Editing a nanobody against the sensor protein ArcB

The target was the aerobic respiration control sensor protein ArcB of Gammaproteobacteria.

Target sequence: MVDSIQLFTEMMPDYVSILDSNLVAKDQKAIASEAHKIKGAAGSVGLKRIQSVAQQAQSPELPAWWENIHDWVDEIKNNYLNDIRMLLNWVDKDFDS

Starting nanobody, numbered sequentially along the chain: QVQLQESGGGLVQPGGSLRLSCIASGRTDSIWIMGWFRQVPGKERTFVSGITWEGGVTYYVNSVKGRFTISRDRAKNTVYLQMNSLKPEDTAVYYCAAFDEETGVTYWGQGTQVTVSS

Predicted starting complex, target first:
Amino acid sequence: MVDSIQLFTEMMPDYVSILDSNLVAKDQKAIASEAHKIKGAAGSVGLKRIQSVAQQAQSPELPAWWENIHDWVDEIKNNYLNDIRMLLNWVDKDFDS
Amino acid sequence: QVQLQESGGGLVQPGGSLRLSCIASGRTDSIWIMGWFRQVPGKERTFVSGITWEGGVTYYVNSVKGRFTISRDRAKNTVYLQMNSLKPEDTAVYYCAAFDEETGVTYWGQGTQVTVSS
Repeated sequence: MVDSIQLFTEMMPDYVSILDSNLVAKDQKAIASEAHKIKGAAGSVGLKRIQSVAQQAQSPELPAWWENIHDWVDEIKNNYLNDIRMLLNWVDKDFDS
Repeated sequence: QVQLQESGGGLVQPGGSLRLSCIASGRTDSIWIMGWFRQVPGKERTFVSGITWEGGVTYYVNSVKGRFTISRDRAKNTVYLQMNSLKPEDTAVYYCAAFDEETGVTYWGQGTQVTVSS
């Protein structure tokens, strides 16, 4: 039941670290590529907020993408743990014996 | 504020089926996940199944996998729990729940009794 949430939780620190490094390097393609991975992972576990922000971050063709990308990366970094925690509070694997 | 109304509980023999429904009303725009919990007298309320409102990602406690199916109808703001192959151990009050990501609050229905007895 929650195995996919656990995998997502284990993977996200690395994804965020890489996303942040790519942002510092101002590597547009690398940022979009990492955002695409985050979007797919978030979608697979139903984290709508993270998925939606990652959708924007993966789309450098959007107007004002460079103006917004720092805020979008910060939103992912600052919210994914809380969103995971709220999901786990609902679907805690300890409910199954 | 979100209001939840369950229906569909009842008395059924082992091996039987029931379908629970829960209609959400009020400010439902920021509901992230809806689902079902159940409570046996003297015990804490426990998770049964959940579905994310966007994307339809489903979760089940292991004891109901393969027997229960959660679904939703977004146009009707309704979540369903199809319960097949019911066992006496499934006897409980079933509560609909909805988590609103803007308020951080879980809203609860009033509960509907499911009794599986020969």

All structures and outcomes described here were predicted by computation, and none was measured.

The first candidate carried Tyr59Asn in CDR2, and its predicted binding was far weaker than that of the starting design, the initial incumbent. The tyrosine had rested against target Met1, Ile5, Leu87 and Val91 and hydrogen-bonded to the backbone of target Val45. With asparagine, the nanobody could not be placed reliably. A short polar side chain probably could neither cover this hydrophobic patch nor reach the backbone.

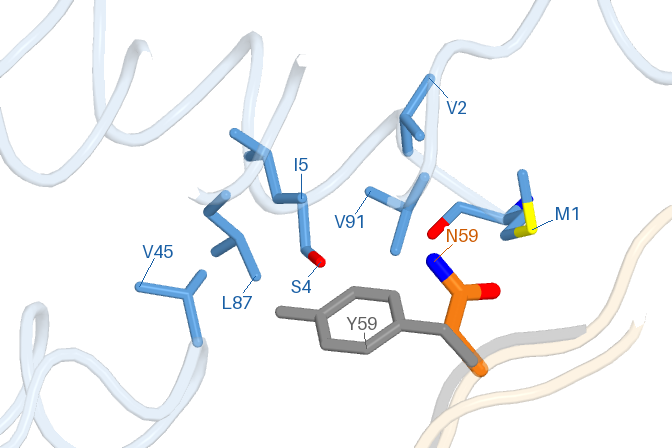
Tyr59Asn overlaid on the incumbent's pose, with the old side chain in gray, the new one in orange and target residues, including Ile5, Val45, Leu87 and Val91, in blue. Here and below, any dashes link polar atoms that lie close in one sampled model; the text counts only contacts that most of the models share.

Ala97Asp and Phe99Glu, made together in CDR3, scored far below the incumbent. Both original residues had touched target Trp90, and the phenylalanine also reached target Met86. No dependable complex emerged. Burying carboxylates against nonpolar side chains is costly, which could explain the loss, although neither edit was tested alone.

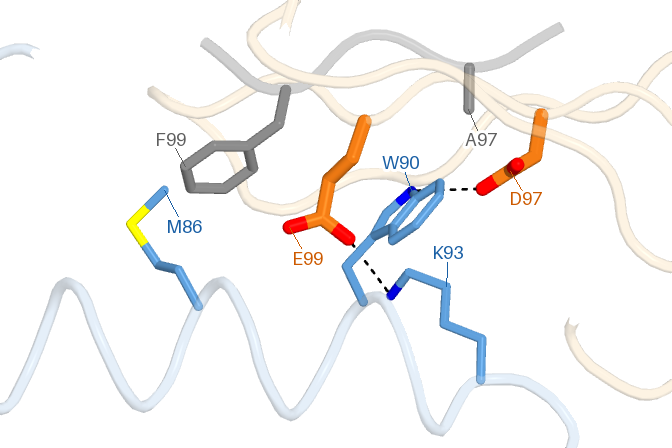
Ala97Asp and Phe99Glu with target Met86, Trp90 and Lys93.

The CDR2 pair Thr52Tyr and Val57His had a strongly negative predicted effect. Binder Thr52 had sat against Gly46 in a target loop, and binder Val57 against target Val45 and Gly46. Larger rings may not have fitted so near the target's backbone, but the modelled placement was too uncertain to show this.

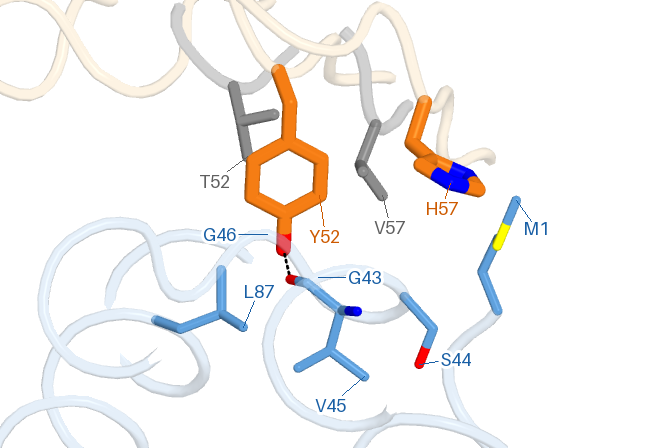
Thr52Tyr and Val57His with target Gly43, Ser44, Val45 and Gly46.

With Thr106Tyr in CDR3, predicted binding was much weaker. The threonine had both leaned on target Trp90 and formed a hydrogen bond with it, whereas the candidate had no reliable binding geometry. Tyrosine retains a hydroxyl but holds it much farther from the backbone, on a ring that may have crowded the tryptophan.

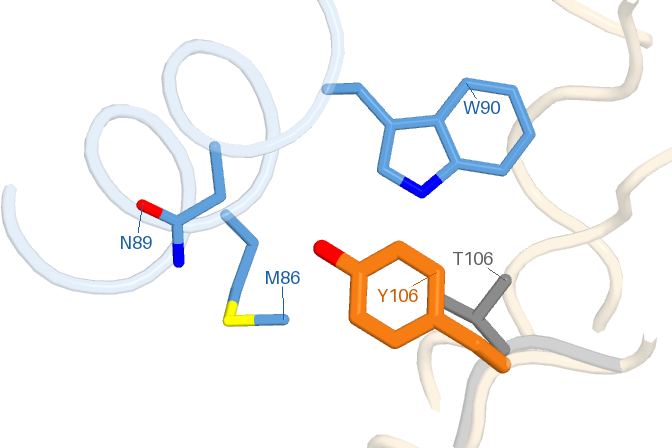
Thr106Tyr overlaid on the incumbent's pose, near target Met86, Asn89 and Trp90.

A candidate combining Tyr59Gln and Phe99Ile scored far below the incumbent. It removed the aromatic ring beside target Ile5, Leu87 and Val91 as well as the one beside target Met86 and Trp90, and its own contacts could not be trusted. Given the asparagine result, losing binder Tyr59 was a plausible cause, but the isoleucine's share remained unknown.

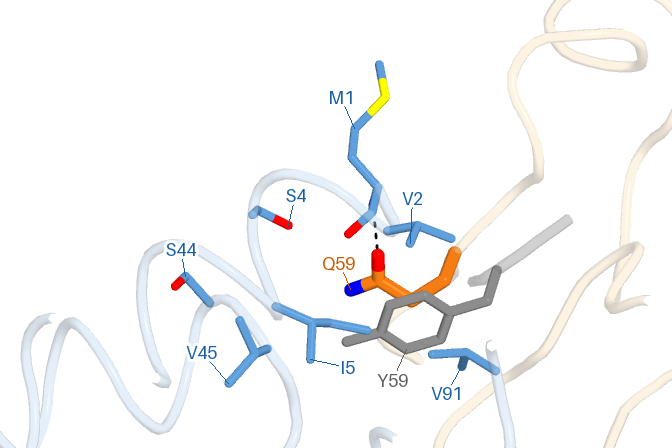
Tyr59Gln with target residues including Met1, Ile5, Val45 and Val91.

Gly35Asn in CDR1 came with Val57Ile in CDR2, and the predicted effect was large and negative. The glycine had only grazed target Trp90, while the valine lay against target Val45 and Gly46. The candidate gave no convincing complex. Both edits added bulk, so either could have disturbed a close fit, even the conservative step from valine to isoleucine.

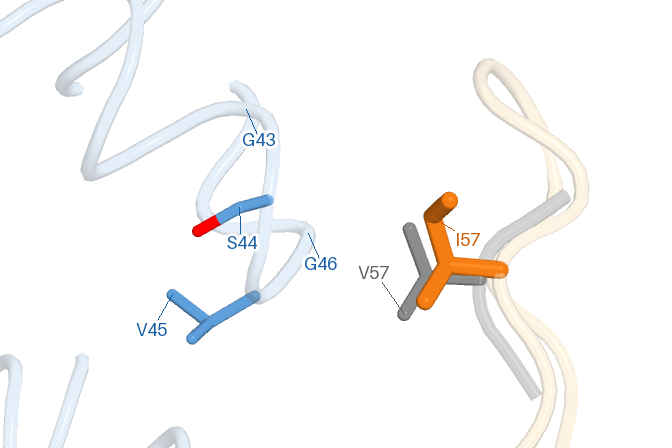
Val57Ile overlaid on the incumbent's pose, beside target Gly43 through Gly46.

Gly35Glu with Glu54Asp made predicted binding far weaker. The first edit put a charged side chain near target Trp90, and the second shortened a CDR2 residue that had lain against target Lys48. The new contacts could not be established. Both candidates that replaced binder Gly35 had now fared badly, suggesting little room there, though each carried a second edit.

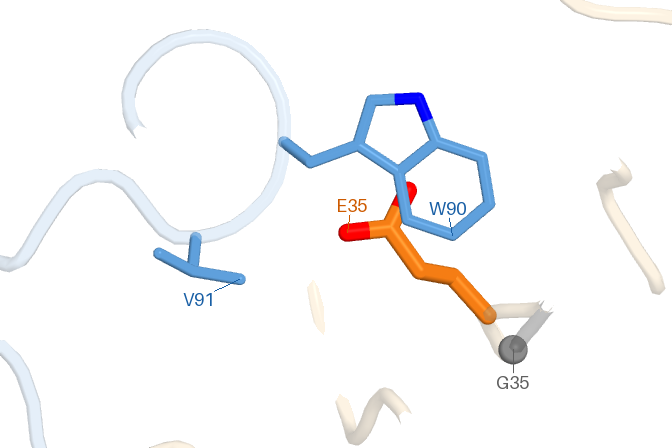
Gly35Glu overlaid on the incumbent's pose, near target Trp90 and Val91.

Gly104Asn in CDR3 left predicted binding essentially unchanged. The glycine had made no consistent contact with the target, and the asparagine merely brushed target Asn82. This position appeared to lie at the rim of the interface, where the amide was tolerated but added little. The edit was not kept.

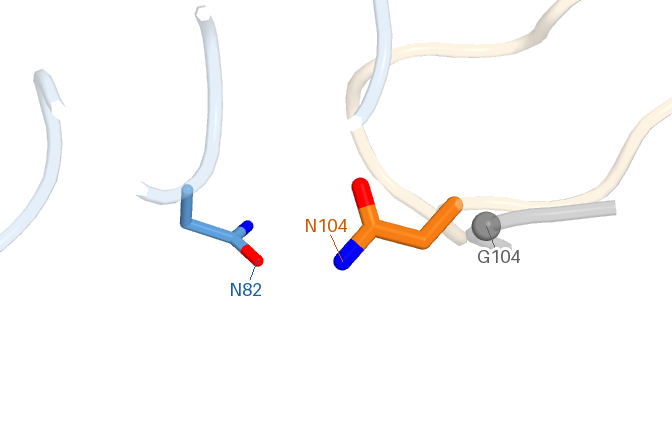
Gly104Asn with target Asn82.

Thr52Tyr on its own scored far below the incumbent, which was still the starting design. The threonine's contact with target Gly46 gave way to an uncertain placement of the whole nanobody. This edit was therefore damaging even without Val57His. A target glycine lets a partner approach closely, and the gap probably suited threonine better than a bulky ring.

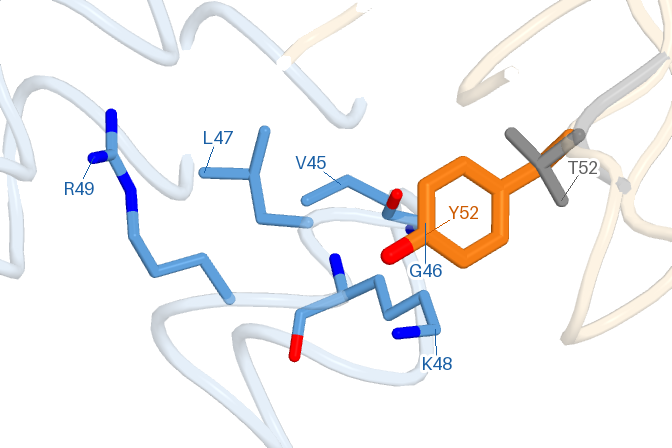
Thr52Tyr overlaid on the incumbent's pose, beside target Val45 through Arg49.

Phe99Gly and Glu101Met in CDR3 had a positive predicted effect, and this candidate became the incumbent. The phenylalanine had covered target Met86 and Trp90, whereas the glycine scarcely reached the tryptophan. The glutamate had only skimmed target Lys48 and Arg49, but the methionine settled against target Arg49 and Met86. Elsewhere, binder Trp32 lost its hydrogen bond to the backbone of target Gly46 and its contact with target Asp83, and binder Thr106 lost its hydrogen bond to target Trp90. A smaller, more flexible residue at position 99 may have let the loop sit more comfortably despite these losses, but this comparison could not divide the credit between the edits.

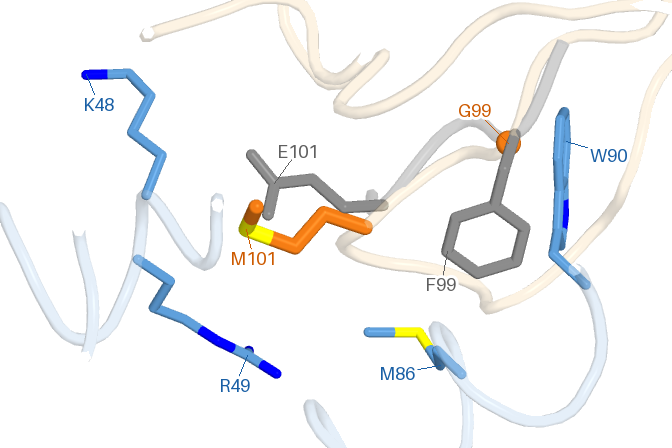
Phe99Gly and Glu101Met with target Lys48, Arg49, Met86 and Trp90.

Thr58Ser in CDR2, together with Met101Leu, scored about level with the new incumbent. Serine, like threonine, made only glancing contact with target Met1, and leucine met target Arg49 and Met86 as methionine had. Similar side chains apparently did similar work, and neither edit was retained.

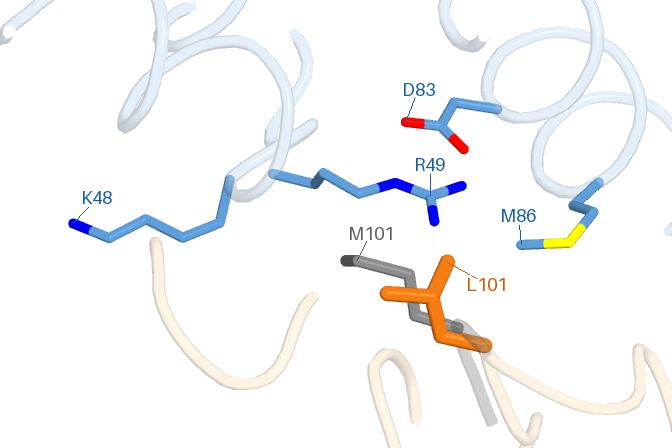
Met101Leu with target Lys48, Arg49, Asp83 and Met86.

Predicted binding became far weaker with Ala97Phe. The alanine's methyl group had fitted against target Trp90, and with phenylalanine no trustworthy arrangement was found. Aromatic rings often pair well, but binder Ile33, Phe37 and Phe47 already surrounded this tryptophan. Another ring probably took up the space that it needed.

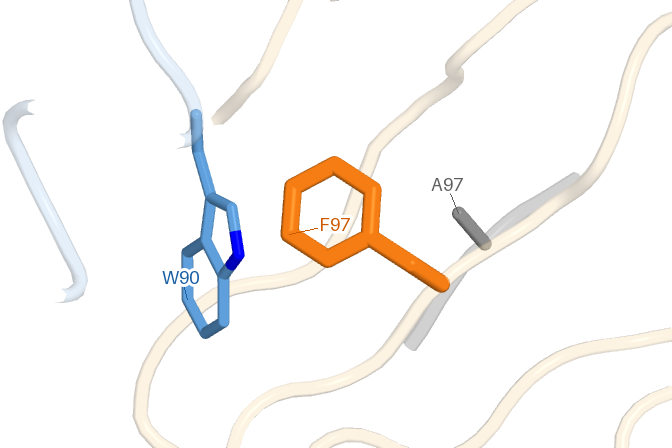
Ala97Phe with target Trp90.

Gly55Asp in CDR2 scored above the incumbent and was carried forward. The glycine had had no stable partner, whereas the aspartate lay against target Gly43 and hydrogen-bonded to target Gln51. Binder Tyr59 exchanged its contact with target Met1 for one with Val2, and binder Glu54 no longer rested on target Lys48. The gain plausibly came from extending the interface to a polar partner, since a carboxylate readily accepts a hydrogen bond from a glutamine amide.

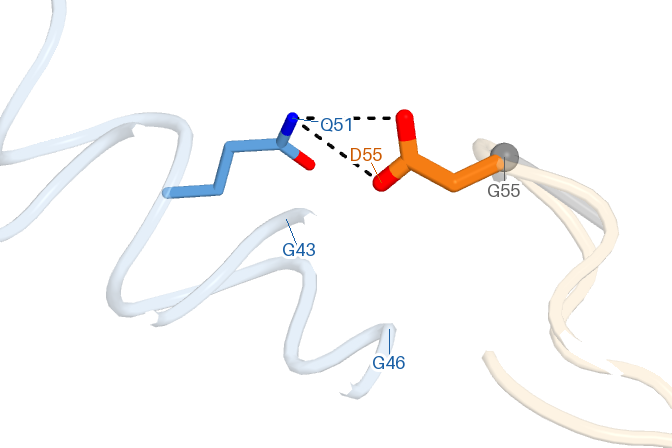
Gly55Asp with target Gly43, Gly46 and Gln51.

Met101Glu restored the original residue at that position, and its predicted effect was neutral. The methionine had touched target Arg49 and Met86. The glutamate instead lay along target Lys48 and Arg49 and made backbone-mediated hydrogen bonds with the arginine, while the backbone of binder Ile31 gained a hydrogen bond to the lysine. Polar contacts seemed to compensate for the lost hydrophobic one. The result also suggested that Phe99Gly had driven the earlier paired gain, although binder Asp55 was now present too. The incumbent kept its methionine.

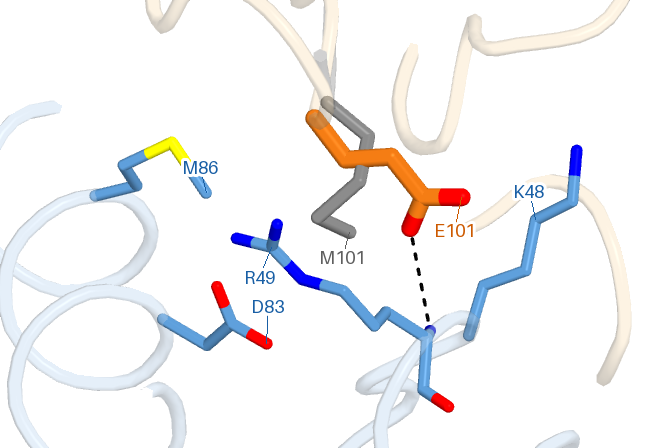
Met101Glu with target Lys48, Arg49, Asp83 and Met86.

Gly99Pro weakened predicted binding greatly. Proline made fuller contact with target Trp90 than glycine had, while binder Val57 lost its contact with target Gly46. These small changes did not account for so large a drop. Proline restricts the backbone and lacks an amide hydrogen, so it may have disfavored a CDR3 conformation open to glycine.

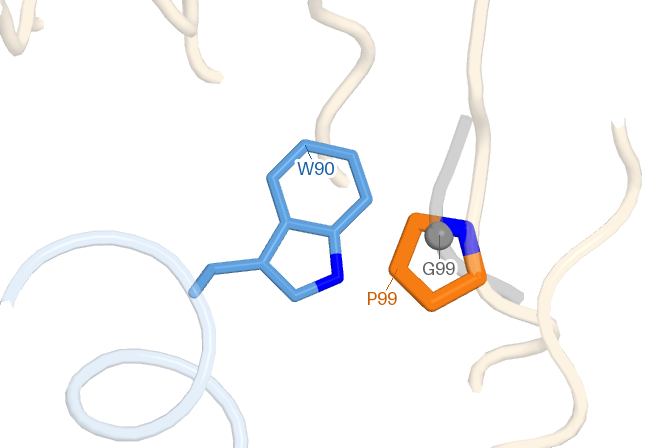
Gly99Pro with target Trp90.

For Ile33Leu in CDR1, the predicted effect was negative. Isoleucine had touched only target Trp90, and leucine added target Met86 and Leu87. Binder Glu54 also regained target Lys48, and binder Thr106 recovered its contact and hydrogen bond with target Trp90. However, binder Asp55 lost its hydrogen bond to target Gln51, and binder Tyr59 lost touch with target Val91. The differently branched side chain may have shifted the nanobody at the expense of more valuable CDR2 interactions.

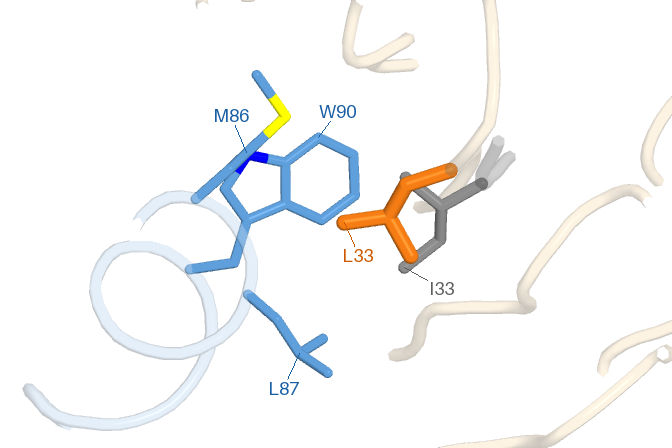
Ile33Leu with target Met86, Leu87 and Trp90.

Asp55Tyr and Tyr59His together scored far below the incumbent. They replaced the aspartate that bonded to target Gln51 and the tyrosine that spanned target Val2, Ile5, Leu87 and Val91 while bonding to the backbone of target Val45. The resulting complex was too uncertain to interpret. Histidine is shorter and more polar than tyrosine, so the loss agreed with earlier results at position 59, but Asp55Tyr could also have contributed.

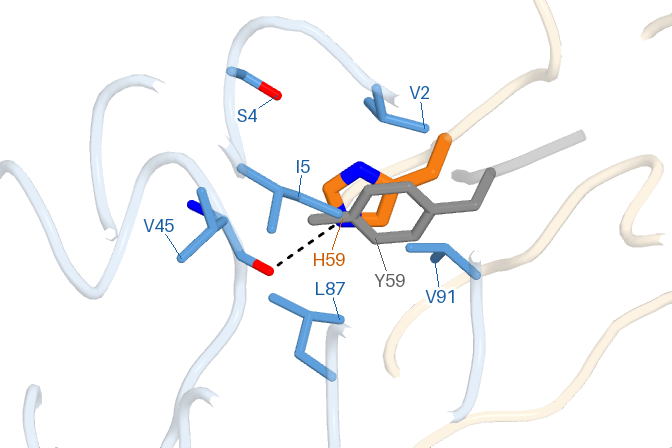
Tyr59His with target Val2, Ser4, Ile5, Val45, Leu87 and Val91.

The best design overall carried Gly55Asp, Phe99Gly and Glu101Met. Its predicted binding was far stronger than that of the starting design, and its interface was modelled with moderate confidence.

Final sequence: QVQLQESGGGLVQPGGSLRLSCIASGRTDSIWIMGWFRQVPGKERTFVSGITWEDGVTYYVNSVKGRFTISRDRAKNTVYLQMNSLKPEDTAVYYCAAGDMETGVTYWGQGTQVTVSS

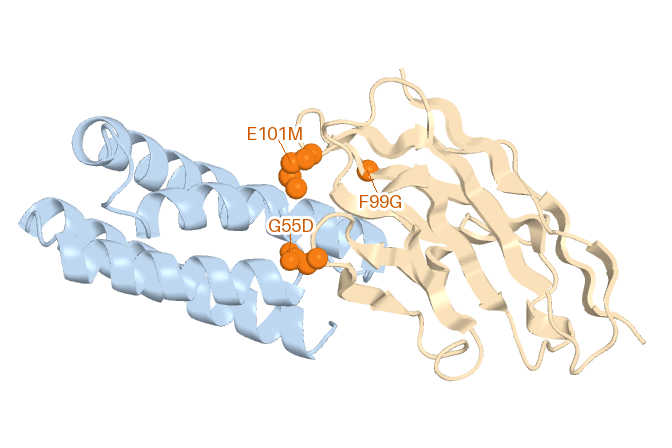
The final complex, with the target in pale blue, the nanobody in pale orange and the side chains that differ from the start as orange spheres.

The predictions favored a binder that enclosed target Trp90 with nonpolar side chains while leaving it room. Binder Ile33, the framework residues Phe37 and Phe47, and the small Ala97 formed that enclosure, and binder Trp32 covered the neighboring target Leu47, Met86 and Leu87. In CDR2, the preferred residue at position 59 was tyrosine, with a ring for the hydrophobic patch and a hydroxyl able to reach the backbone of target Val45. The binder's compact Thr52 and Val57 suited the close approach to target Gly46, and its Asp55 supplied an acceptor for target Gln51. In CDR3, the best designs had glycine at position 99, while position 101 accepted methionine, leucine or glutamate beside target Arg49.

Single edits argued against large rings at binder positions 52, 97 and 106, asparagine at 59, proline at 99 and leucine at 33. Paired edits argued, less directly, against other replacements of binder Tyr59, larger residues at binder positions 35 and 57, and acidic side chains near target Trp90. Added contacts did not reliably strengthen predicted binding, which appeared to depend more on keeping the tryptophan uncrowded and CDR2 closely seated.